# Sequence swaps in a minibinder against an Exiguobacterium protein

The target is a glyoxalase/bleomycin resistance protein/dioxygenase from Exiguobacterium.

Target sequence: MKVNRIDHVSINVLSLVEVTHFFVSLGFVVKGEWESSGPQLDRITGLRNVKTSCAALGVPDGETWLELVQYQNPVDTGQSSNEVHAAGLRHLCLNVESLDAMMTIVNEQGYTSISPAEQFGETYRICYVRGPEGIILEIAENYLKLKKGKDVS

Starting binder sequence: DSNLYQLIDYEIEKIRKGKNAEEFARVARRYIRRNPESIKKRLNSIPDPKQRKKAKKAYEELKALLKKYPR

Here is the predicted structure of the unmutated complex.
Amino acid sequence: MKVNRIDHVSINVLSLVEVTHFFVSLGFVVKGEWESSGPQLDRITGLRNVKTSCAALGVPDGETWLELVQYQNPVDTGQSSNEVHAAGLRHLCLNVESLDAMMTIVNEQGYTSISPAEQFGETYRICYVRGPEGIILEIAENYLKLKKGKDVS
Amino acid sequence: DSNLYQLIDYEIEKIRKGKNAEEFARVARRYIRRNPESIKKRLNSIPDPKQRKKAKKAYEELKALLKKYPR
């Protein structure tokens, strides 16, 4: 038995409109949008009268996709921990062509990195970003983005 | 910068479809109001002249569309 791939990662959001806008500004493309409700969804989630609005976001050359889910009911009115060290799923790492160019876009959207970029080795730079709703992203630049994974000689 | 055109085009589509158009317009308007000079700079920096003209036209279209949603 094997795991074939990580198919997608899901992030629950309070505002699908706001968070989708943010990820589209970073270069994600909306691949699908839907709403869900009904007994099957209630059974899957273990909740009652669930209603969700969802967006599937991908990058042009990527197979793994990002799922954004807004619960229209029940609405989460509590605030989850945004601490970098909080247990559970914590951050996504986005490999980008240019860290500096991406941080310009992030700053235009009203968000900032936790620190200046840190370098690892000769060609790997990263920083963490607190995005909308406290979503933590890692933005990573390395030499692999200078050559697409299709160039094999 | 193809990301900026894709964002503008996405916002136009969402506002024109009418579903949640007021919310999409509010988010788009806030982005434009926060970043008017930065958006102009990014549009002007698009290398391909045809893509640059297309993106600038889309941006003017978005701004015109937002006039229907003053909030």

All structures and binding effects described here come from computation, and none has been measured.

## 1. E23R+F24R

What happens when E23R+F24R places adjacent arginines on the binder's second helix?

The predicted effect is negative, so the starting design stays. Both positions still touch target V17, and binder N20 joins them. Charged groups may suit that nonpolar spot less well than the phenylalanine ring, but either swap could be responsible.

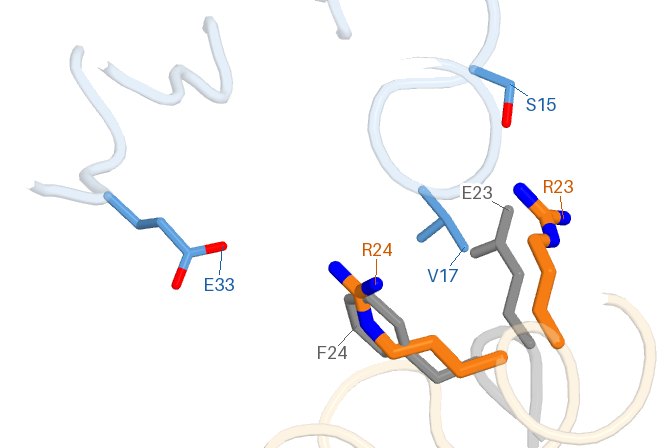
E23R+F24R near target S15, V17 and E33, with old side chains in gray, new ones in orange and target residues in blue. In every panel, a dashed line is a polar contact in that particular model; the description keeps to bonds found in a majority of the models.

## 2. E23F

How does E23F, an aromatic swap on the same helix, fare?

It ranks far worse than the start and is dropped. Binder E23 lies against target V17, which might seem to invite a hydrophobic partner, yet the variant cannot be placed reliably on the target. The ring may be too bulky, though there are no new contacts to confirm this.

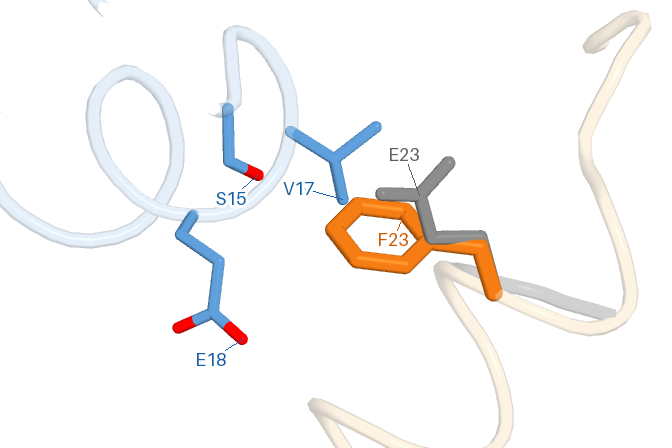
E23F laid onto the earlier design's pose, with target S15, V17 and E18.

## 3. L7N+E11N

What does L7N+E11N, in the binder's first helix, do?

Computed binding goes down, and neither swap is kept. Binder L7 covers target H21, V24 and S25, whereas N7 reaches only S25. Binder N11 preserves the hydrogen bond that E11 makes to target H21, so lost hydrophobic packing at position 7 is the likelier cause.

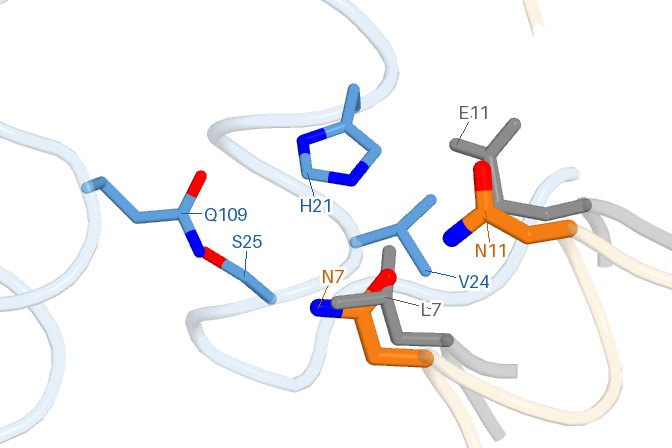
L7N+E11N beside target H21, V24, S25 and Q109.

## 4. F24V

Does shrinking a helix 2 side chain with F24V matter?

The ranking is essentially unchanged, and the starting design remains in place. Valine rests on target V17 as phenylalanine does, while binder Y10 gains a hydrogen bond to target E33 and binder K14 settles against that glutamate. A large ring appears unnecessary for covering V17.

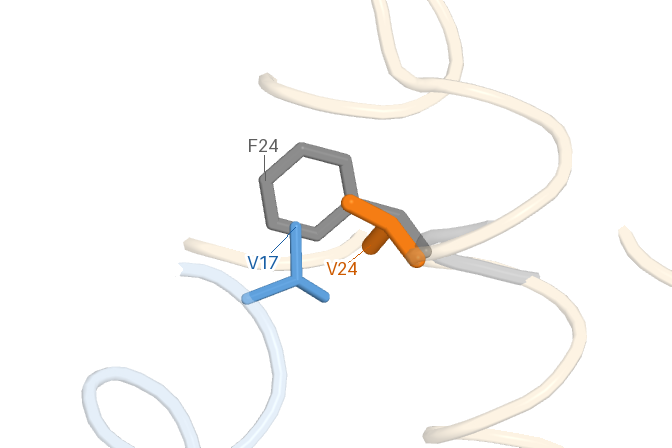
F24V next to target V17.

## 5. E11K

What follows from reversing a charge on helix 1 with E11K?

The result is a large predicted loss, and the swap is discarded. Binder E11 hydrogen-bonds to target H21, but with lysine no dependable complex emerges. A positive side chain may be poorly tolerated beside that histidine.

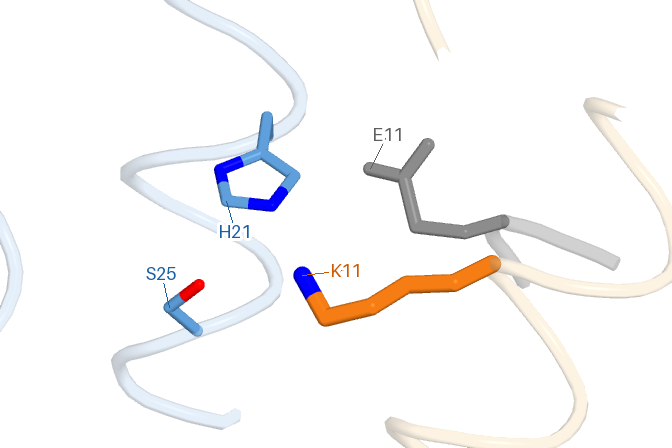
E11K with target H21 and S25.

## 6. L7Y+E11M

How does the first helix respond to L7Y+E11M?

The modelled interface improves, making this the best design so far. Binder Y7 retains leucine's packing against target H21, V24 and S25 and adds hydrogen bonds to target H21 and Q109. Binder M11 gives up the glutamate's hydrogen bond and only grazes H21. Elsewhere, binder N20 meets target V17, and binder V27 leaves target E18.

Tyrosine's combination of ring and hydroxyl plausibly suits this partly polar patch, although its effect cannot be separated from that of methionine.

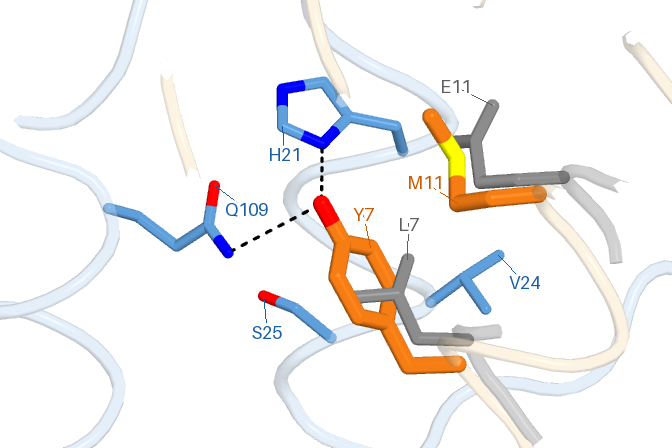
L7Y+E11M among target H21, V24, S25 and Q109.

## 7. K14Y+K19H

What comes of K14Y+K19H, which replaces lysines in helix 1 and the following loop?

The predicted effect is roughly neutral, so the lysines stay. Binder K14 and K19 form salt bridges with target E33 and E35, respectively. In the variant, Y14 lies against E33 and hydrogen-bonds to it, H19 finds no lasting partner, and binder N20 leaves target V17. Binder K17 takes up a salt bridge to E33, which may help offset the losses.

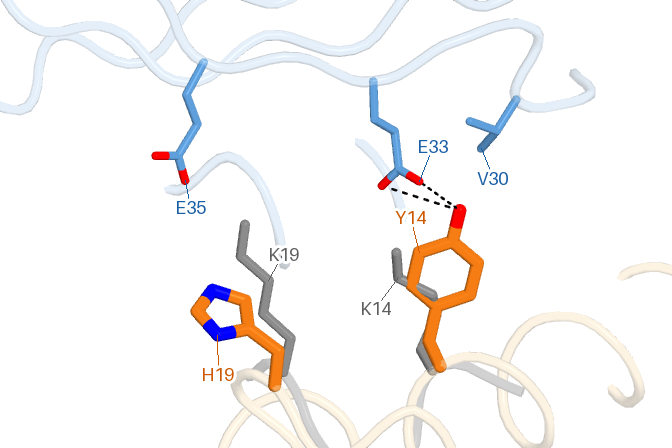
K14Y+K19H near target V30, E33 and E35.

## 8. V27I+K68E

Where does V27I+K68E, spanning helices 2 and 4, rank?

It ranks better, and both swaps are carried forward. Binder V27 touches target H21, and the longer I27 reaches target E18 too. Some contacts disappear: binder Y10 with target V30, binder E23 with target S15, and binder Y31 with target Q109.

Binder position 68 has no persistent target contact before or after. Fuller packing by isoleucine is thus a reasonable explanation, but an indirect effect of K68E remains possible.

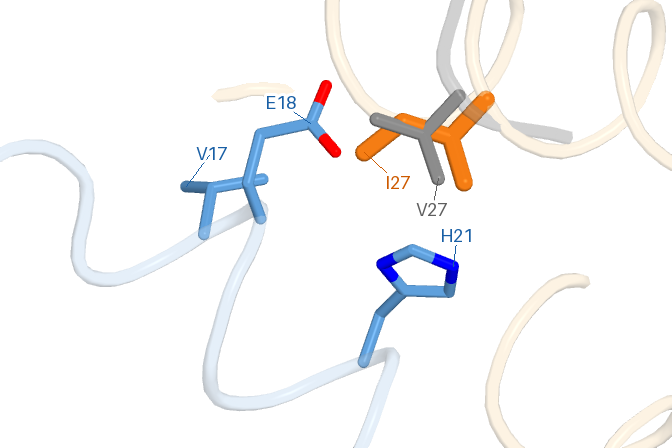
V27I with target V17, E18 and H21.

## 9. N35P+R42Q

What is the effect of N35P+R42Q, in a binder loop and helix 3?

Computed binding falls sharply, and the pair is set aside. Binder N35 hydrogen-bonds to the backbone of target E108, while binder R42 forms a salt bridge with E108 and leans on target I105. The variant has no trustworthy placement. Proline cannot donate a hydrogen bond and glutamine has no charge, so either swap could undo the hold on E108.

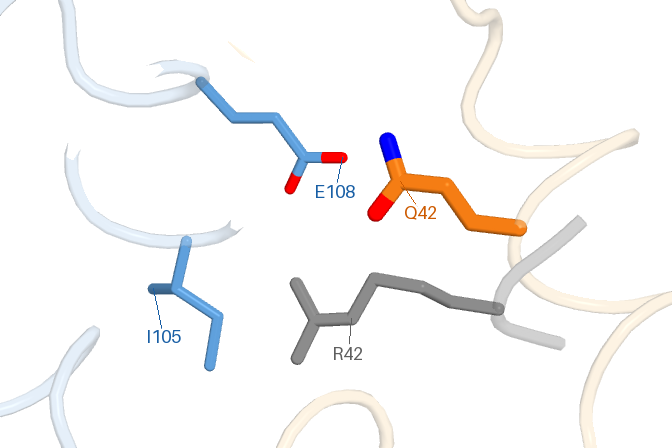
R42Q beside target I105 and E108.

## 10. M11H

How does M11H on helix 1 compare with the best design so far?

It ranks far worse, so methionine stays. Binder M11 has no stable target contact at this stage, whereas H11 sits against target H21. Binder N3 gains a hydrogen bond to the backbone of target L26, but binder R34 loses its bond to the backbone of target Q109, and binder N20 leaves target V17. These mixed changes do not readily explain so large a drop.

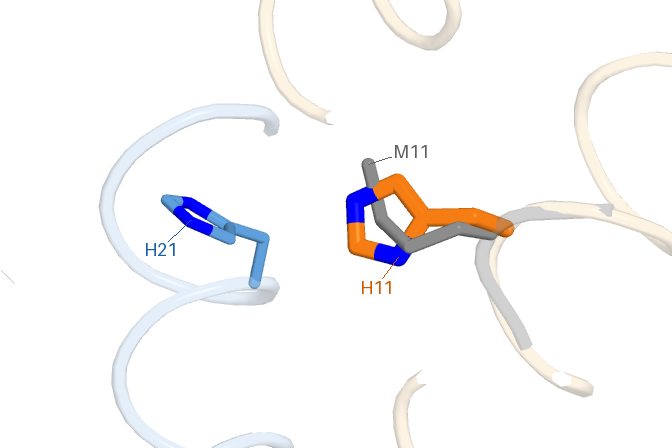
M11H next to target H21.

## 11. Y31W

What does a larger ring on helix 2, Y31W, bring?

Computed binding stays about level, and tyrosine is retained. Binder Y31 only brushes target E108 and Q109, while W31 rests against E108 and hydrogen-bonds to it. Binder R34 meanwhile loses its bond to the backbone of target Q109, so the changes may cancel.

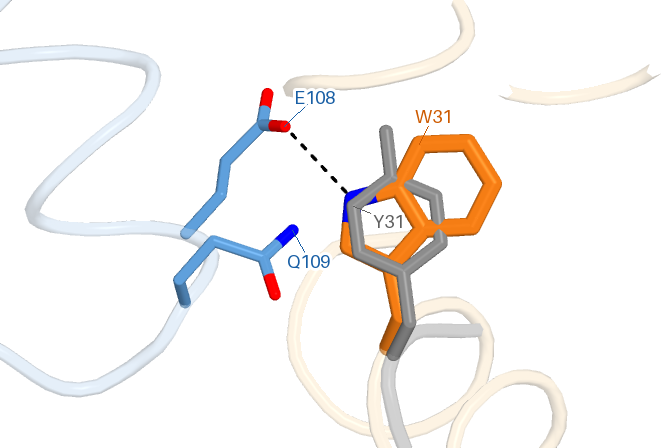
Y31W with target E108 and Q109.

## 12. E23L+Y31N

How does E23L+Y31N, both on helix 2, turn out?

The modelled interface deteriorates badly, and neither swap is adopted. Binder L23 keeps glutamate's contact with target V17, and binder N31 trades tyrosine's faint contacts for hydrogen bonds to target H21 and Q109. Binder M11 also reaches H21, but binder Y10 comes away from it, binder Y7 loses its bond to Q109, and binder N20 leaves V17.

Asparagine may compete with helix 1 for the same partners. Removing E23 may also matter, since every variant that replaces it ranks worse.

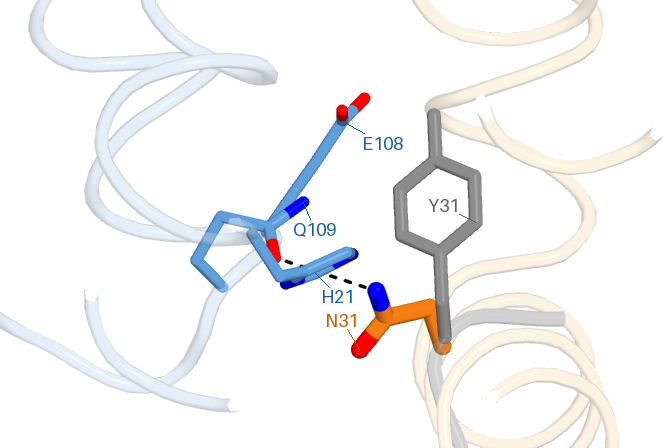
Y31N among target H21, E108 and Q109.

## 13. M11V+N20S

What happens when M11V+N20S shortens side chains in helix 1 and the loop after it?

The predicted effect is strongly negative, so both swaps are dropped. Binder V11 skims target H21, where M11 has no lasting contact, and binder S20 hardly reaches target V17, against which N20 rests.

Binder Y7 and R34 lose their hydrogen bonds to target Q109, and binder Y10 shifts from target H21 to V30. New packing by binder I27 on target V17 and binder Y31 on target Q109 apparently fails to compensate. Neither swap can be singled out.

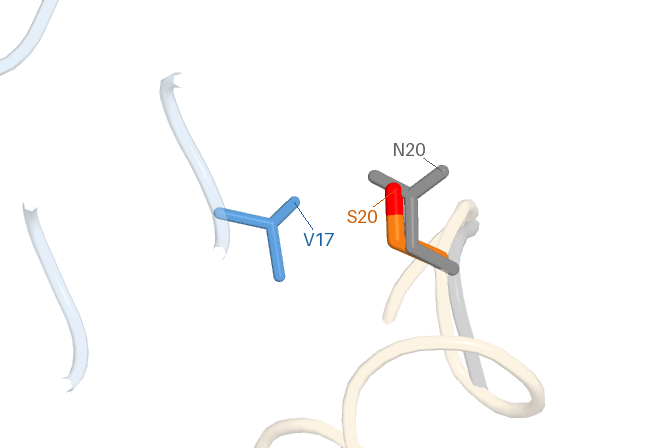
N20S beside target V17.

## 14. R30E+R34E

What does reversing charges on helix 2 with R30E+R34E do?

It brings a large predicted loss, and the arginines remain. Binder R30 pairs with target E18, and binder R34 hydrogen-bonds to the backbone of target Q109. The variant yields no reliable bound arrangement. Its glutamates could be repelled by target E18 and E108, and they cannot replace arginine as hydrogen bond donors.

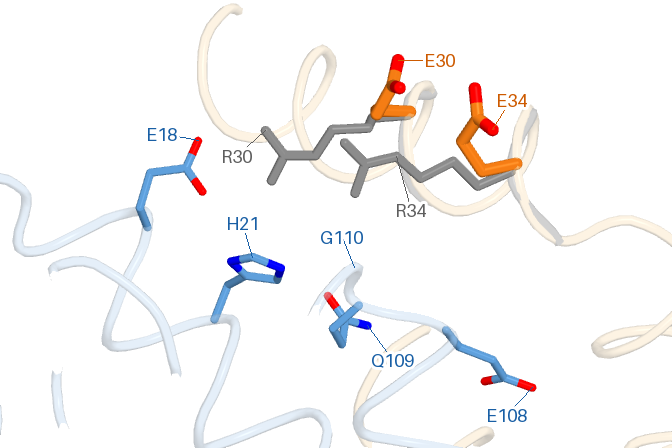
R30E+R34E laid onto the earlier design's pose, with target E18, H21, E108, Q109 and G110.

## 15. F24H

How does a polar ring on helix 2, F24H, perform?

Computed binding goes up, and the swap joins the best design so far. Binder H24 keeps phenylalanine's packing against target V17 and adds a hydrogen bond to target H21. Since valine merely matches phenylalanine in an earlier background, this polar contact is a more plausible reason than smaller size.

Surrounding changes may contribute. Binder R26 forms a salt bridge with target E18, binder I27 reaches V17, and binder N3 bonds to the backbone of target L26. The predicted gain comes despite binder Y7 losing its bond to target Q109 and binder N20 leaving V17.

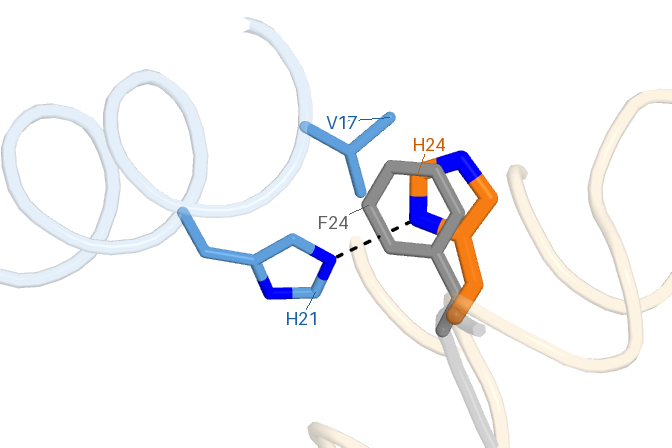
F24H with target V17 and H21.

## 16. R30E

What does R30E, on helix 2, do by itself?

The variant ranks far worse and is not kept. Binder R30 forms a salt bridge with target E18, while E30 makes no sustained contact with the target. This swap alone is enough for a large predicted loss, probably because it turns attraction into repulsion.

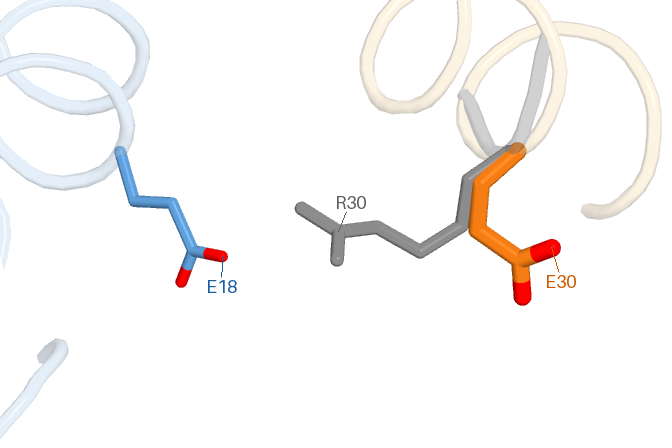
R30E near target E18.

## What the predictions favor

The best design overall carries L7Y+E11M+F24H+V27I+K68E. It ranks far better than the start, and its interface is predicted with confidence.

Final binder sequence: DSNLYQYIDYMIEKIRKGKNAEEHARIARRYIRRNPESIKKRLNSIPDPKQRKKAKKAYEELKALLKEYPR

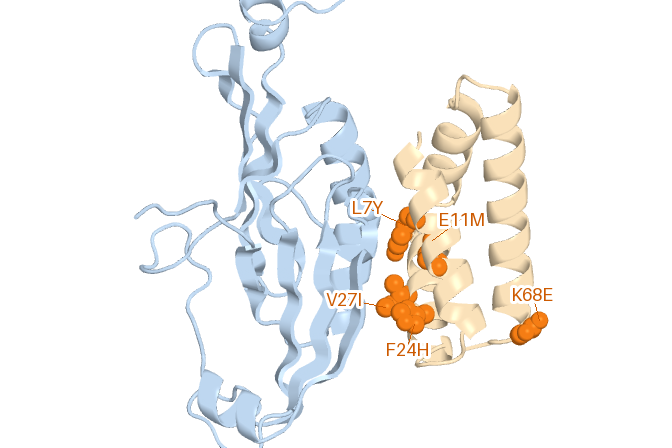
The final complex, with the target in pale blue, the binder in pale orange and side chains that differ from the start as orange spheres.

Along the target helix bearing V17, H21, V24 and S25, the predictions favor side chains that both pack and hydrogen-bond. Binder H24 is the clearest case, and Y7 follows the same pattern. Binder Y10, M11 and I27 add packing around target H21, although Y7, M11 and I27 are each introduced as part of a pair.

Around this center, the target's glutamates are best met by positive charges and hydrogen bond donors: binder R30 for target E18, and binder N35, S38 and R42 for target E108. The edge at target E33 and E35 appears more forgiving.

The predictions disfavor glutamate at binder position 30, lysine or histidine at 11, and phenylalanine at 23. Paired swaps also caution against asparagine at 7 or 31, other replacements of E23, shortening 11 and 20 together, and giving up both N35 and R42.